# Editing a nanobody against a lipocalin-like protein

The target was a lipocalin-like domain-containing protein from Bacteroidaceae.

Target sequence: MKKWIYMLITAAGLLAGAAGCKKAPINSNVEGFWILERFTVTETGETVECERLYYSITRMVTEVAEKNGSKGYGAYIGRTEYRNGETQLVVKDFKVRKSTGDNGQDAPVEKLKHFGIGNQQETVFDIEYCNGKKMTLQSDYARLELTKF

Starting nanobody, numbered sequentially along the chain: QVQLVESGGGPVEAGGSLRLSCAASGRTSSTYAYAWFRQAPGKEREFLSVLYRGLPDPSIADSVKGRFTMSRDPAKITVYLQMNGLKPEDTAVYYCAARELGSGYGFRTPEGYDDWGQGTQVTVSS

Computed backbone of the complex, before any changes:
């Protein structure tokens, strides 16, 4: 009886521990919490200096968000994928962060553009530089300059 | 559609230099990026460099950084690949490629490019 209850408690603890699997990164230099310093629109060369805009990158999801700012840009989350031998960071299917369930609201592209993202369905970033403290990402929409928080 | 014609390839001794040219024609006003790739016999196409419409500096593959540079003639629709310190392993067919505005494909894979030249052979002897 007591071993039985202990085993059930242990199994529940393992399930809760499995929820923390985010600690096993595929690329520890790229994954983390990043300040978006600026981005340059690839087509025009216009540079946008950013304030209080962040990228949170994990092996499973990438979040872009304004934190403690006044612009009302919001927060959006997409699925992370590495491609081409981990030389590309891909983020797919951006949803509004506050959405829940399988029918989460698609992120408006106009909102994503504040973060240097021009596509809701799929953004392929070439990782042009990353040393774990500074990172440069290049998509067809923008070149991003990021600093580890 | 953009038509691309590469030139400037040929034989060169190890340690030498070549400048490849890529002349673009057709609907070039919507071209978003120009890139150089190469393909050695029996290998996949390898990314070398890309020059973006709105950005001043090219992106260069690590394998050739410091030896290869890419530039554009502001008066012509022509891009160049300057190759210095050539090695026998640089022997390949060199391709110019052009990309119109796309939907999120990366610039470092062949799938990211809509138009391709026929290629120019570079052969580096020992």
């Amino acid at each position: 009886m007591k071993k039985w209850i202990y085993m059930l408690i242990t199994a529940a603890g393992l399930l809760a521990g499995a929820a923390g699997c985010k600690k096993a990164p595929i690329n520890s230099n790229v994954e983390g919490f990043w300040i978006l310093e600026r981005f340059t629109v690839t087509e025009t060369g216009e540079t946008v200096e950013c304030e209080r805009l962040y990228y949170s990158i994990t092996r499973m999801v990438t979040e872009v968000a304004e934190k403690n700012g006044s612009k009302g840009y919001g927060a959006y989350i997409g699925r992370t994928e590495y491609r081409n031998g981990e030389t590309q960071l891909v983020v797919k299917d951006f949803k509004v962060r506050k959405s829940t369930g399988d029918n989460g609201q698609d992120a408006p592209v106009e909102k994503l553009k504040h973060f240097g993202i021009g596509n809701q369905q799929e953004t392929v970033f070439d990782i042009e530089y990353c040393n774990g403290k500074k990172m440069t990402l290049q998509s067809d929409y923008a070149r991003l300059e990021l600093t580890k928080f | 559609q953009v038509q691309l014609v590469e030139s400037g390839g040929g034989p060169v001794e190890a340690g030498g230099s070549l400048r490849l040219s890529c002349a673009a024609s057709g609907r070039t006003s919507s071209t978003y990026a120009y890139a150089w790739f190469r393909q050695a016999p029996g290998k996949e196409r390898e990314f070398l460099s890309v020059l973006y419409r709105g950005l001043p500096d090219p992106s260069i593959a690590d394998s050739v950084k410091g030896r290869f540079t890419m530039s554009r003639d502001p008066a012509k629709i022509t891009v160049y690949l300057q190759m210095n310190g050539l090695k026998p392993e640089d022997t390949a067919v060199y391709y110019c490629a052009a990309r119109e505005l796309g939907s999120g494909y990366g610039f470092r894979t062949p799938e990211g490019y809509d138009d391709w030249g026929q290629g120019t052979q570079v052969t580096v002897s020992s």

All structures and binding outcomes here were computed predictions, and none was tested by experiment.

## Step 1: G54F

G54F was predicted to make the binder far more potent than the starting design. In CDR2, Gly54 had formed a backbone hydrogen bond with target Thr42, whereas Phe54 lay against target Glu43, Thr44 and Gly45. The binder's Tyr32 gained a hydrogen bond to the Thr42 backbone and its Leu101 settled against that residue, while its Arg53 lost a salt bridge to Glu43. Covering this loop with a ring probably outweighed the losses. The variant became the working design.

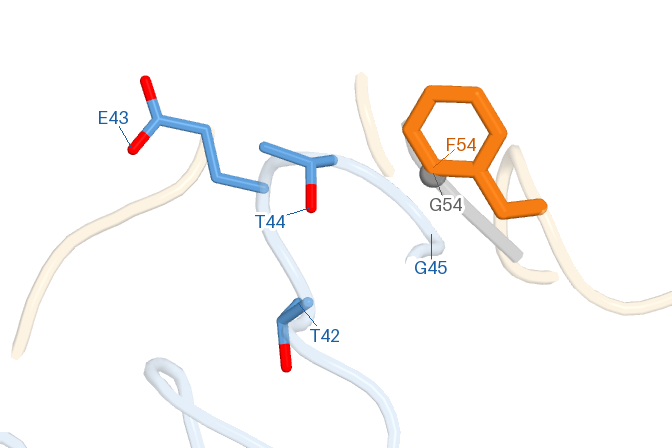
G54F beside target residues Thr42 to Gly45, with the old side chain gray, the new one orange and the target blue. In every panel, a dashed line is a polar contact in that particular model; some don't hold up in repeat predictions, and the text doesn't count them.

## Step 2: R108P

R108P pushed predicted binding sharply downward. In CDR3, Arg108 had rested against target Asp126 and Glu128, an acidic patch suited to its positive charge. The variant could not be placed reliably on the target. Proline removes the charge and restricts the backbone, and either might have mattered.

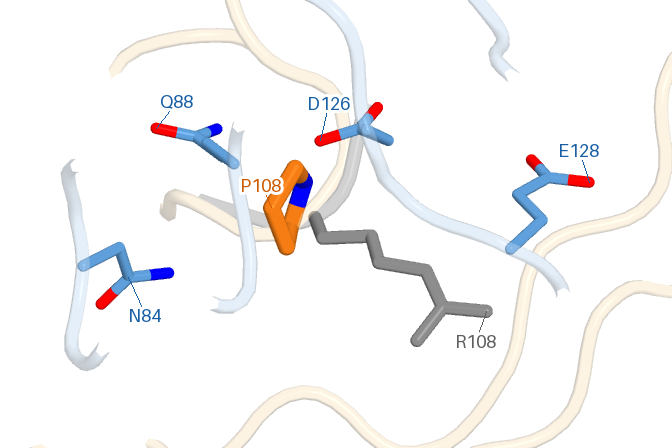
R108P laid onto the earlier pose, near target Asp126 and Glu128.

## Step 3: Y52S

The Y52S variant was predicted to engage the target far less strongly than the working design did. Tyr52 in CDR2 had hydrogen-bonded to target Glu128 and packed against it and Gln138. Ser52 made no lasting contact, and binder Tyr105 lost its backbone hydrogen bond to target Gln88. Serine kept a hydroxyl but apparently lacked the reach to use it.

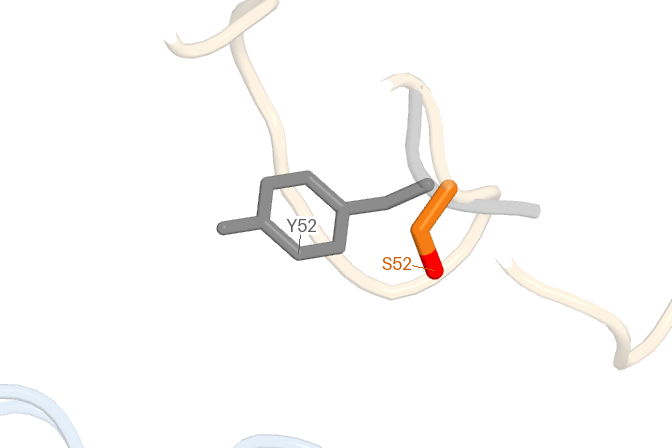
Y52S, with the old binder laid onto the new pose and no target residue close enough to draw.

## Step 4: F54T, S103R and R108Y

Predicted affinity after F54T, S103R and R108Y was reduced. Binder Thr54 hydrogen-bonded to the target's Thr42 backbone and touched Thr44, but no longer covered Glu43 or Gly45. In CDR3, Arg103 made a backbone hydrogen bond to target Asp140, which serine had only grazed, and Tyr108 kept target Asp126 but lost Glu128. Binder Tyr52 also lost its hold on Glu128. No single edit could be blamed.

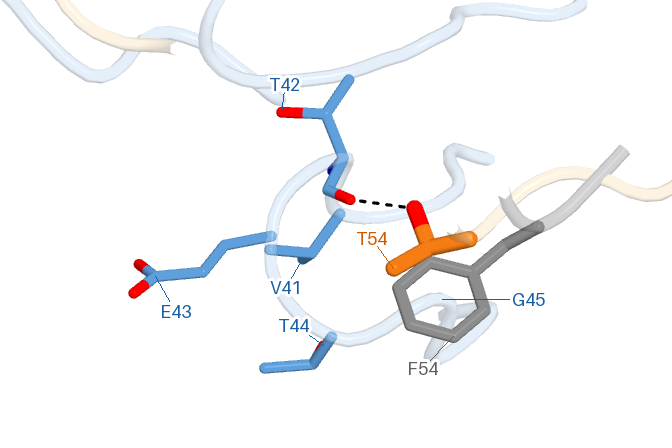
F54T beside target residues Val41 to Gly45.

## Step 5: Y32K, G102Y and F107L

Together, Y32K, G102Y and F107L rendered the modelled binder far less potent. Tyr32 in CDR1 had held target Thr42. In CDR3, the Gly102 backbone had bonded to target Asp140, and Phe107 had lain across target Gln138 and Asp140 while its backbone bonded to Asp126. No dependable pose emerged to show which change mattered.

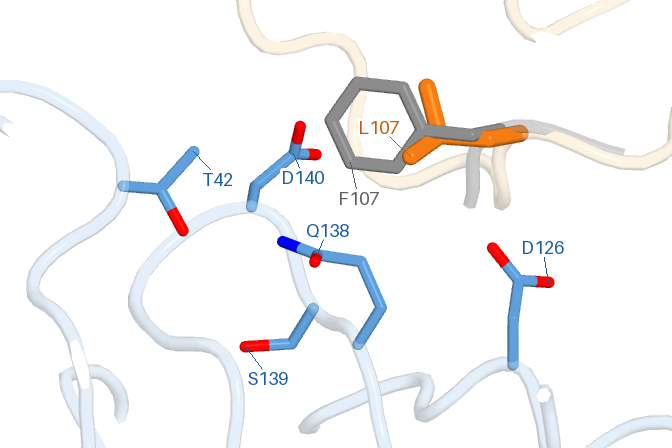
F107L laid onto the earlier pose, near target Asp126, Gln138 and Asp140.

## Step 6: L101V, S103A and R108F

L101V, S103A and R108F drove computed binding steeply down. All lay in CDR3, where Leu101 had packed against target Thr42 and Glu43, Ser103 had brushed target Asp140, and Arg108 had met the acidic patch. A shorter side chain at 101 or the lost charge at 108 could have contributed, but the variant's placement was uncertain.

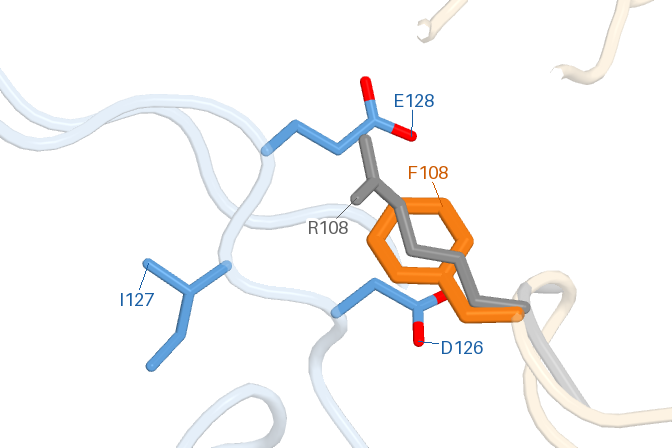
R108F laid onto the earlier pose, near target Asp126, Ile127 and Glu128.

## Step 7: S59L

In the prediction, the S59L variant engaged the target much more weakly than the working design did. Ser59 in CDR2 had hydrogen-bonded to target Glu128. Leucine still touched that residue but offered its carboxylate no donor, a plausible cost. Hydrogen bonds from binder Tyr32 and Tyr105 to the target also disappeared, and a new one from binder Arg108 to the target's Ile127 backbone apparently did not compensate.

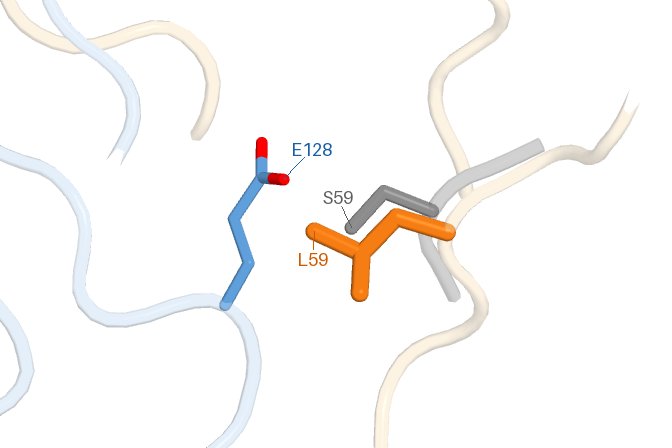
S59L beside target Glu128.

## Step 8: R108Y

Expected affinity after R108Y alone was greatly reduced. Binder Arg108 had contacted target Asp126 and Glu128, and with tyrosine no reliable pose was found. As with proline, the result suggested that this patch favored a positive side chain. The same edit had accompanied a milder loss in step 4, so the other edits there may have partly offset it.

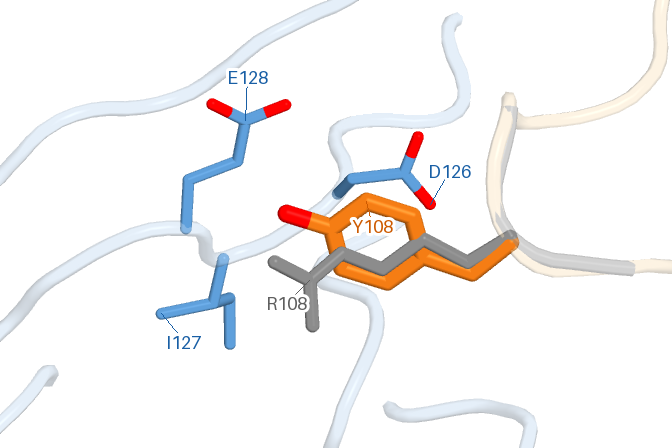
R108Y laid onto the earlier pose, near target Asp126, Ile127 and Glu128.

## Step 9: G102A

G102A was predicted to leave the binder less potent. The backbone of binder Gly102 had hydrogen-bonded to target Asp140, whereas Ala102 only skimmed it. Glycine permits backbone angles that alanine disfavors, so even a methyl group may have disturbed this part of CDR3.

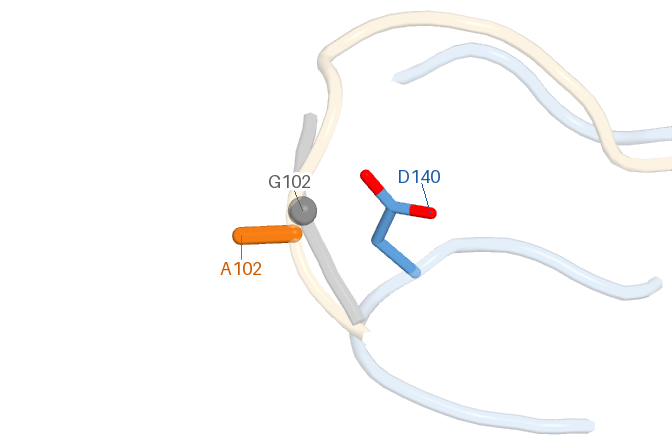
G102A beside target Asp140.

## Step 10: Y32N, G102H and F107K

Y32N, G102H and F107K sent predicted binding far lower. As in step 5, the edits replaced residues that had held target Thr42, Asp126, Gln138 and Asp140, and no trustworthy complex resulted. Losing binder Gly102 had been costly alone, but its share here could not be separated from the loss of the aromatic rings.

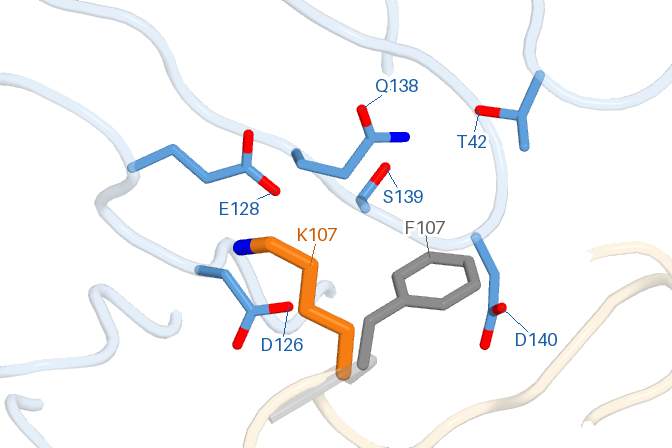
F107K laid onto the earlier pose, near target Asp126, Gln138 and Asp140.

## Step 11: G106I

The G106I variant was computed to bind far less strongly than the working design. Gly106 in CDR3 had sat just within reach of target Gln88, Val124 and Asp126, and the variant found no convincing pose. A branched side chain may have been too bulky for that space, or may have distorted the loop.

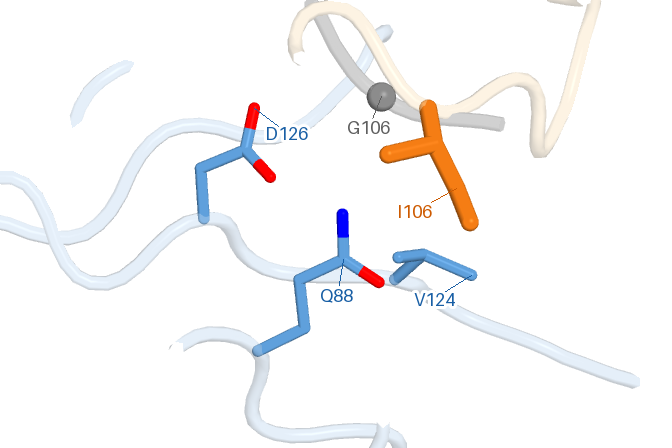
G106I beside target Gln88, Val124 and Asp126.

## Step 12: Y32M, L55Q and E100A

Predicted affinity after Y32M, L55Q and E100A was improved. In CDR1, Met32 packed against target Glu43, replacing tyrosine's contacts with Thr42. In CDR2, Gln55 lay against target Arg143 as leucine had, perhaps offering a more suitable polar neighbor. Binder position 100 made no stable contact before or after, although removing its negative charge could have eased the approach to an acidic surface. Binder Leu101 also gained contact with target Asp140. The credit could not be divided, and all three edits entered the working design.

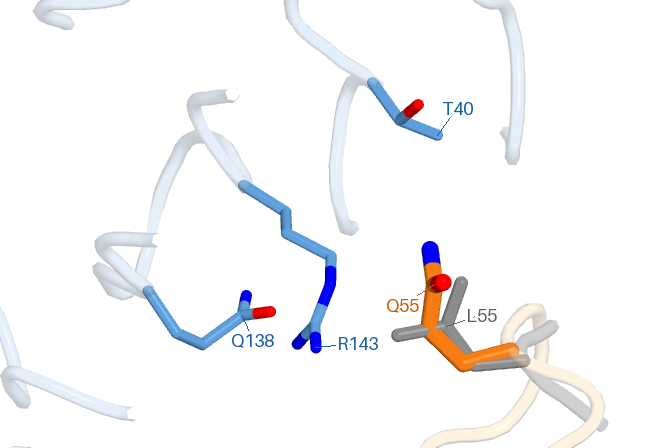
L55Q beside target Thr40, Gln138 and Arg143.

## Step 13: Y52Q

Y52Q was expected to render the binder far less potent than the new working design. Binder Gln52 hydrogen-bonded to target Gln138 but gave up tyrosine's packing and its bond to target Glu128. The pose shifted, and binder Leu101 and Tyr105 lost contacts with target Asp140 and Gln88, respectively. As with serine, polarity alone seemed a poor substitute for a hydroxyl held out on a rigid ring.

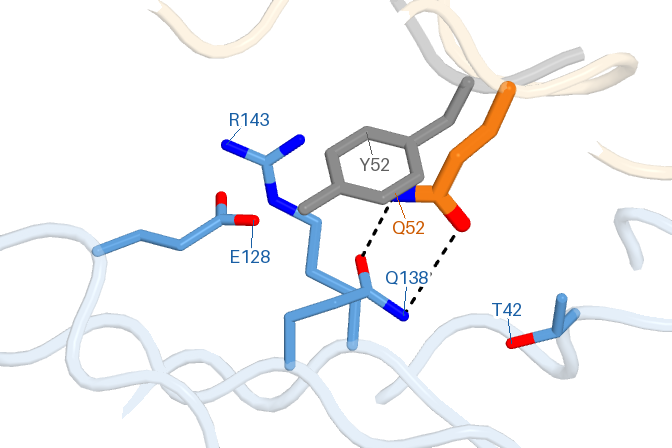
Y52Q near target Thr42, Glu128, Gln138 and Arg143.

## Step 14: V50A, S59L and R108A

V50A, S59L and R108A pushed modelled binding sharply downward. In the working design, Val50 and Ser59 of CDR2 had lightly touched target Glu128, and binder Arg108 had rested on target Asp126. The variant had no well-defined pose. The result agreed with earlier losses at positions 59 and 108 but revealed nothing about V50A alone.

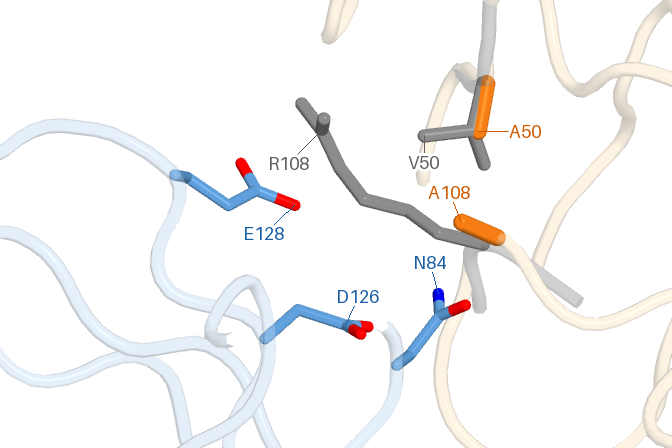
R108A and V50A laid onto the earlier pose, near target Asn84, Asp126 and Glu128.

## Step 15: F54Y, F107I and R108K

The variant with F54Y, F107I and R108K was predicted to engage the target far more weakly. Binder Phe54 had covered target Glu43 to Gly45, binder Phe107 had spanned target Gln138 to Asp140, and binder Arg108 had met target Asp126. Each replacement kept the broad chemistry of the original, so shape may have mattered, but without a reliable pose the cause stayed unresolved.

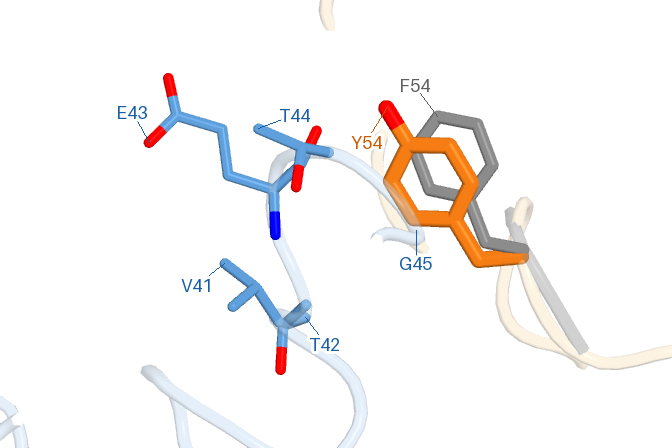
F54Y laid onto the earlier pose, beside target residues Val41 to Gly45.

## Step 16: F54K

Computed affinity after F54K was greatly reduced. Lysine might have paired with target Glu43, yet the variant could not be placed with confidence. Together with step 1, this suggested that the target's Glu43 to Gly45 stretch favored the broad, flat face of binder Phe54 over either a flexible charged chain or no side chain.

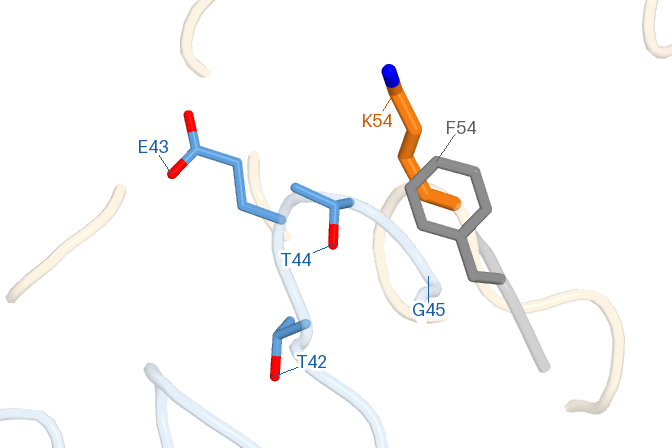
F54K beside target residues Thr42 to Gly45.

## Step 17: F54G, Q55L and G106E

F54G, Q55L and G106E left the binder far less potent in the prediction. The first two restored starting residues, removing the ring from target Glu43 to Gly45 and returning leucine to the position facing target Arg143. The third put an acid where glycine had grazed target Asp126, possibly causing repulsion. No credible pose resulted, and the effects could not be separated.

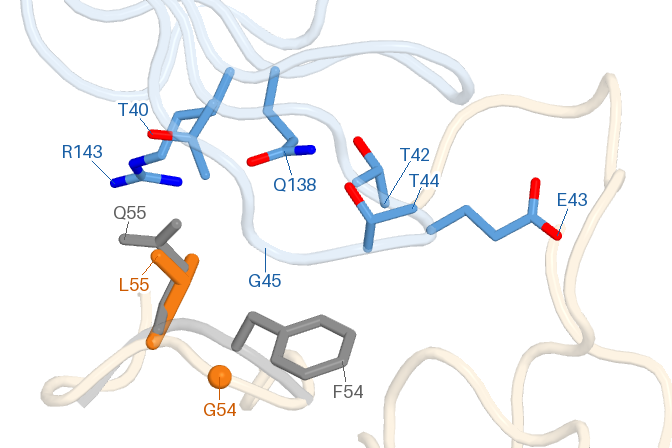
F54G and Q55L laid onto the earlier pose, near target Glu43, Thr44, Gly45 and Arg143.

## Step 18: Y105P, F107G and D114S

Y105P, F107G and D114S moved predicted binding downward. In CDR3, Pro105 and Gly107 preserved the backbone hydrogen bonds to target Gln88 and Asp126, but the ring's packing on target Gln138 to Asp140 vanished. Binder position 114 had no persistent contact in either form. Binder Tyr52 traded target Glu128 for Thr42, and binder Ser103 lost its backbone bond to target Asp140. The missing ring was a plausible cause, though it was never tested alone.

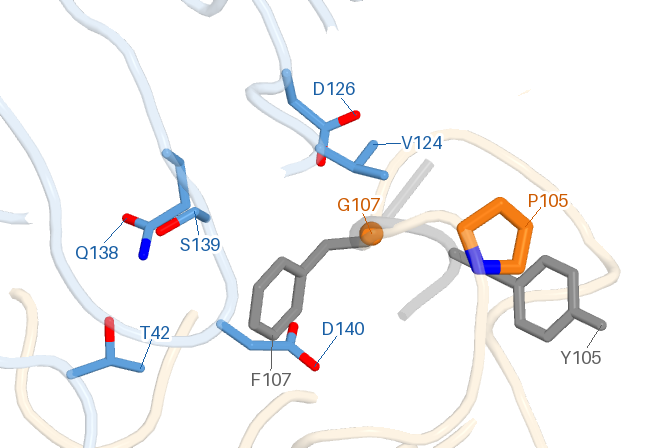
F107G and Y105P near target Val124, Asp126, Gln138 and Asp140.

## The final design and what the target wants

The best design came from step 12 and carried Y32M, G54F, L55Q and E100A. It was predicted to bind far better than the start, with moderate confidence in the modelled interface.

Final sequence: QVQLVESGGGPVEAGGSLRLSCAASGRTSSTMAYAWFRQAPGKEREFLSVLYRFQPDPSIADSVKGRFTMSRDPAKITVYLQMNGLKPEDTAVYYCAARALGSGYGFRTPEGYDDWGQGTQVTVSS

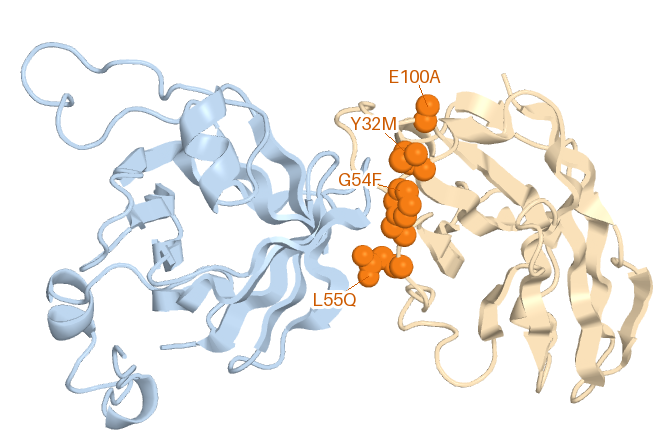
The final complex, with the target pale blue, the binder pale orange and side chains that differ from the start as orange spheres.

The predictions favored aromatic residues in CDR2: Phe54 covering target Glu43 to Gly45, and Tyr52 reaching target Glu128 and Gln138. Around the target's acidic Asp126 and Glu128, they favored arginine at binder position 108 and a small hydrogen-bond donor, serine, at 59.

In CDR3, they favored glycine at 102 and 106, within a loop whose backbone bonded to target Gln88, Asp126 and Asp140. Support for binder Met32, Gln55, Ala100, Leu101 and Phe107 came only from combined edits, and binder Arg99, which formed a salt bridge with target Asp140, was never varied.

The changes to avoid, by these predictions, were removing the CDR2 rings, adding bulk at those glycines, placing leucine at 59, and replacing Arg108 with an uncharged residue.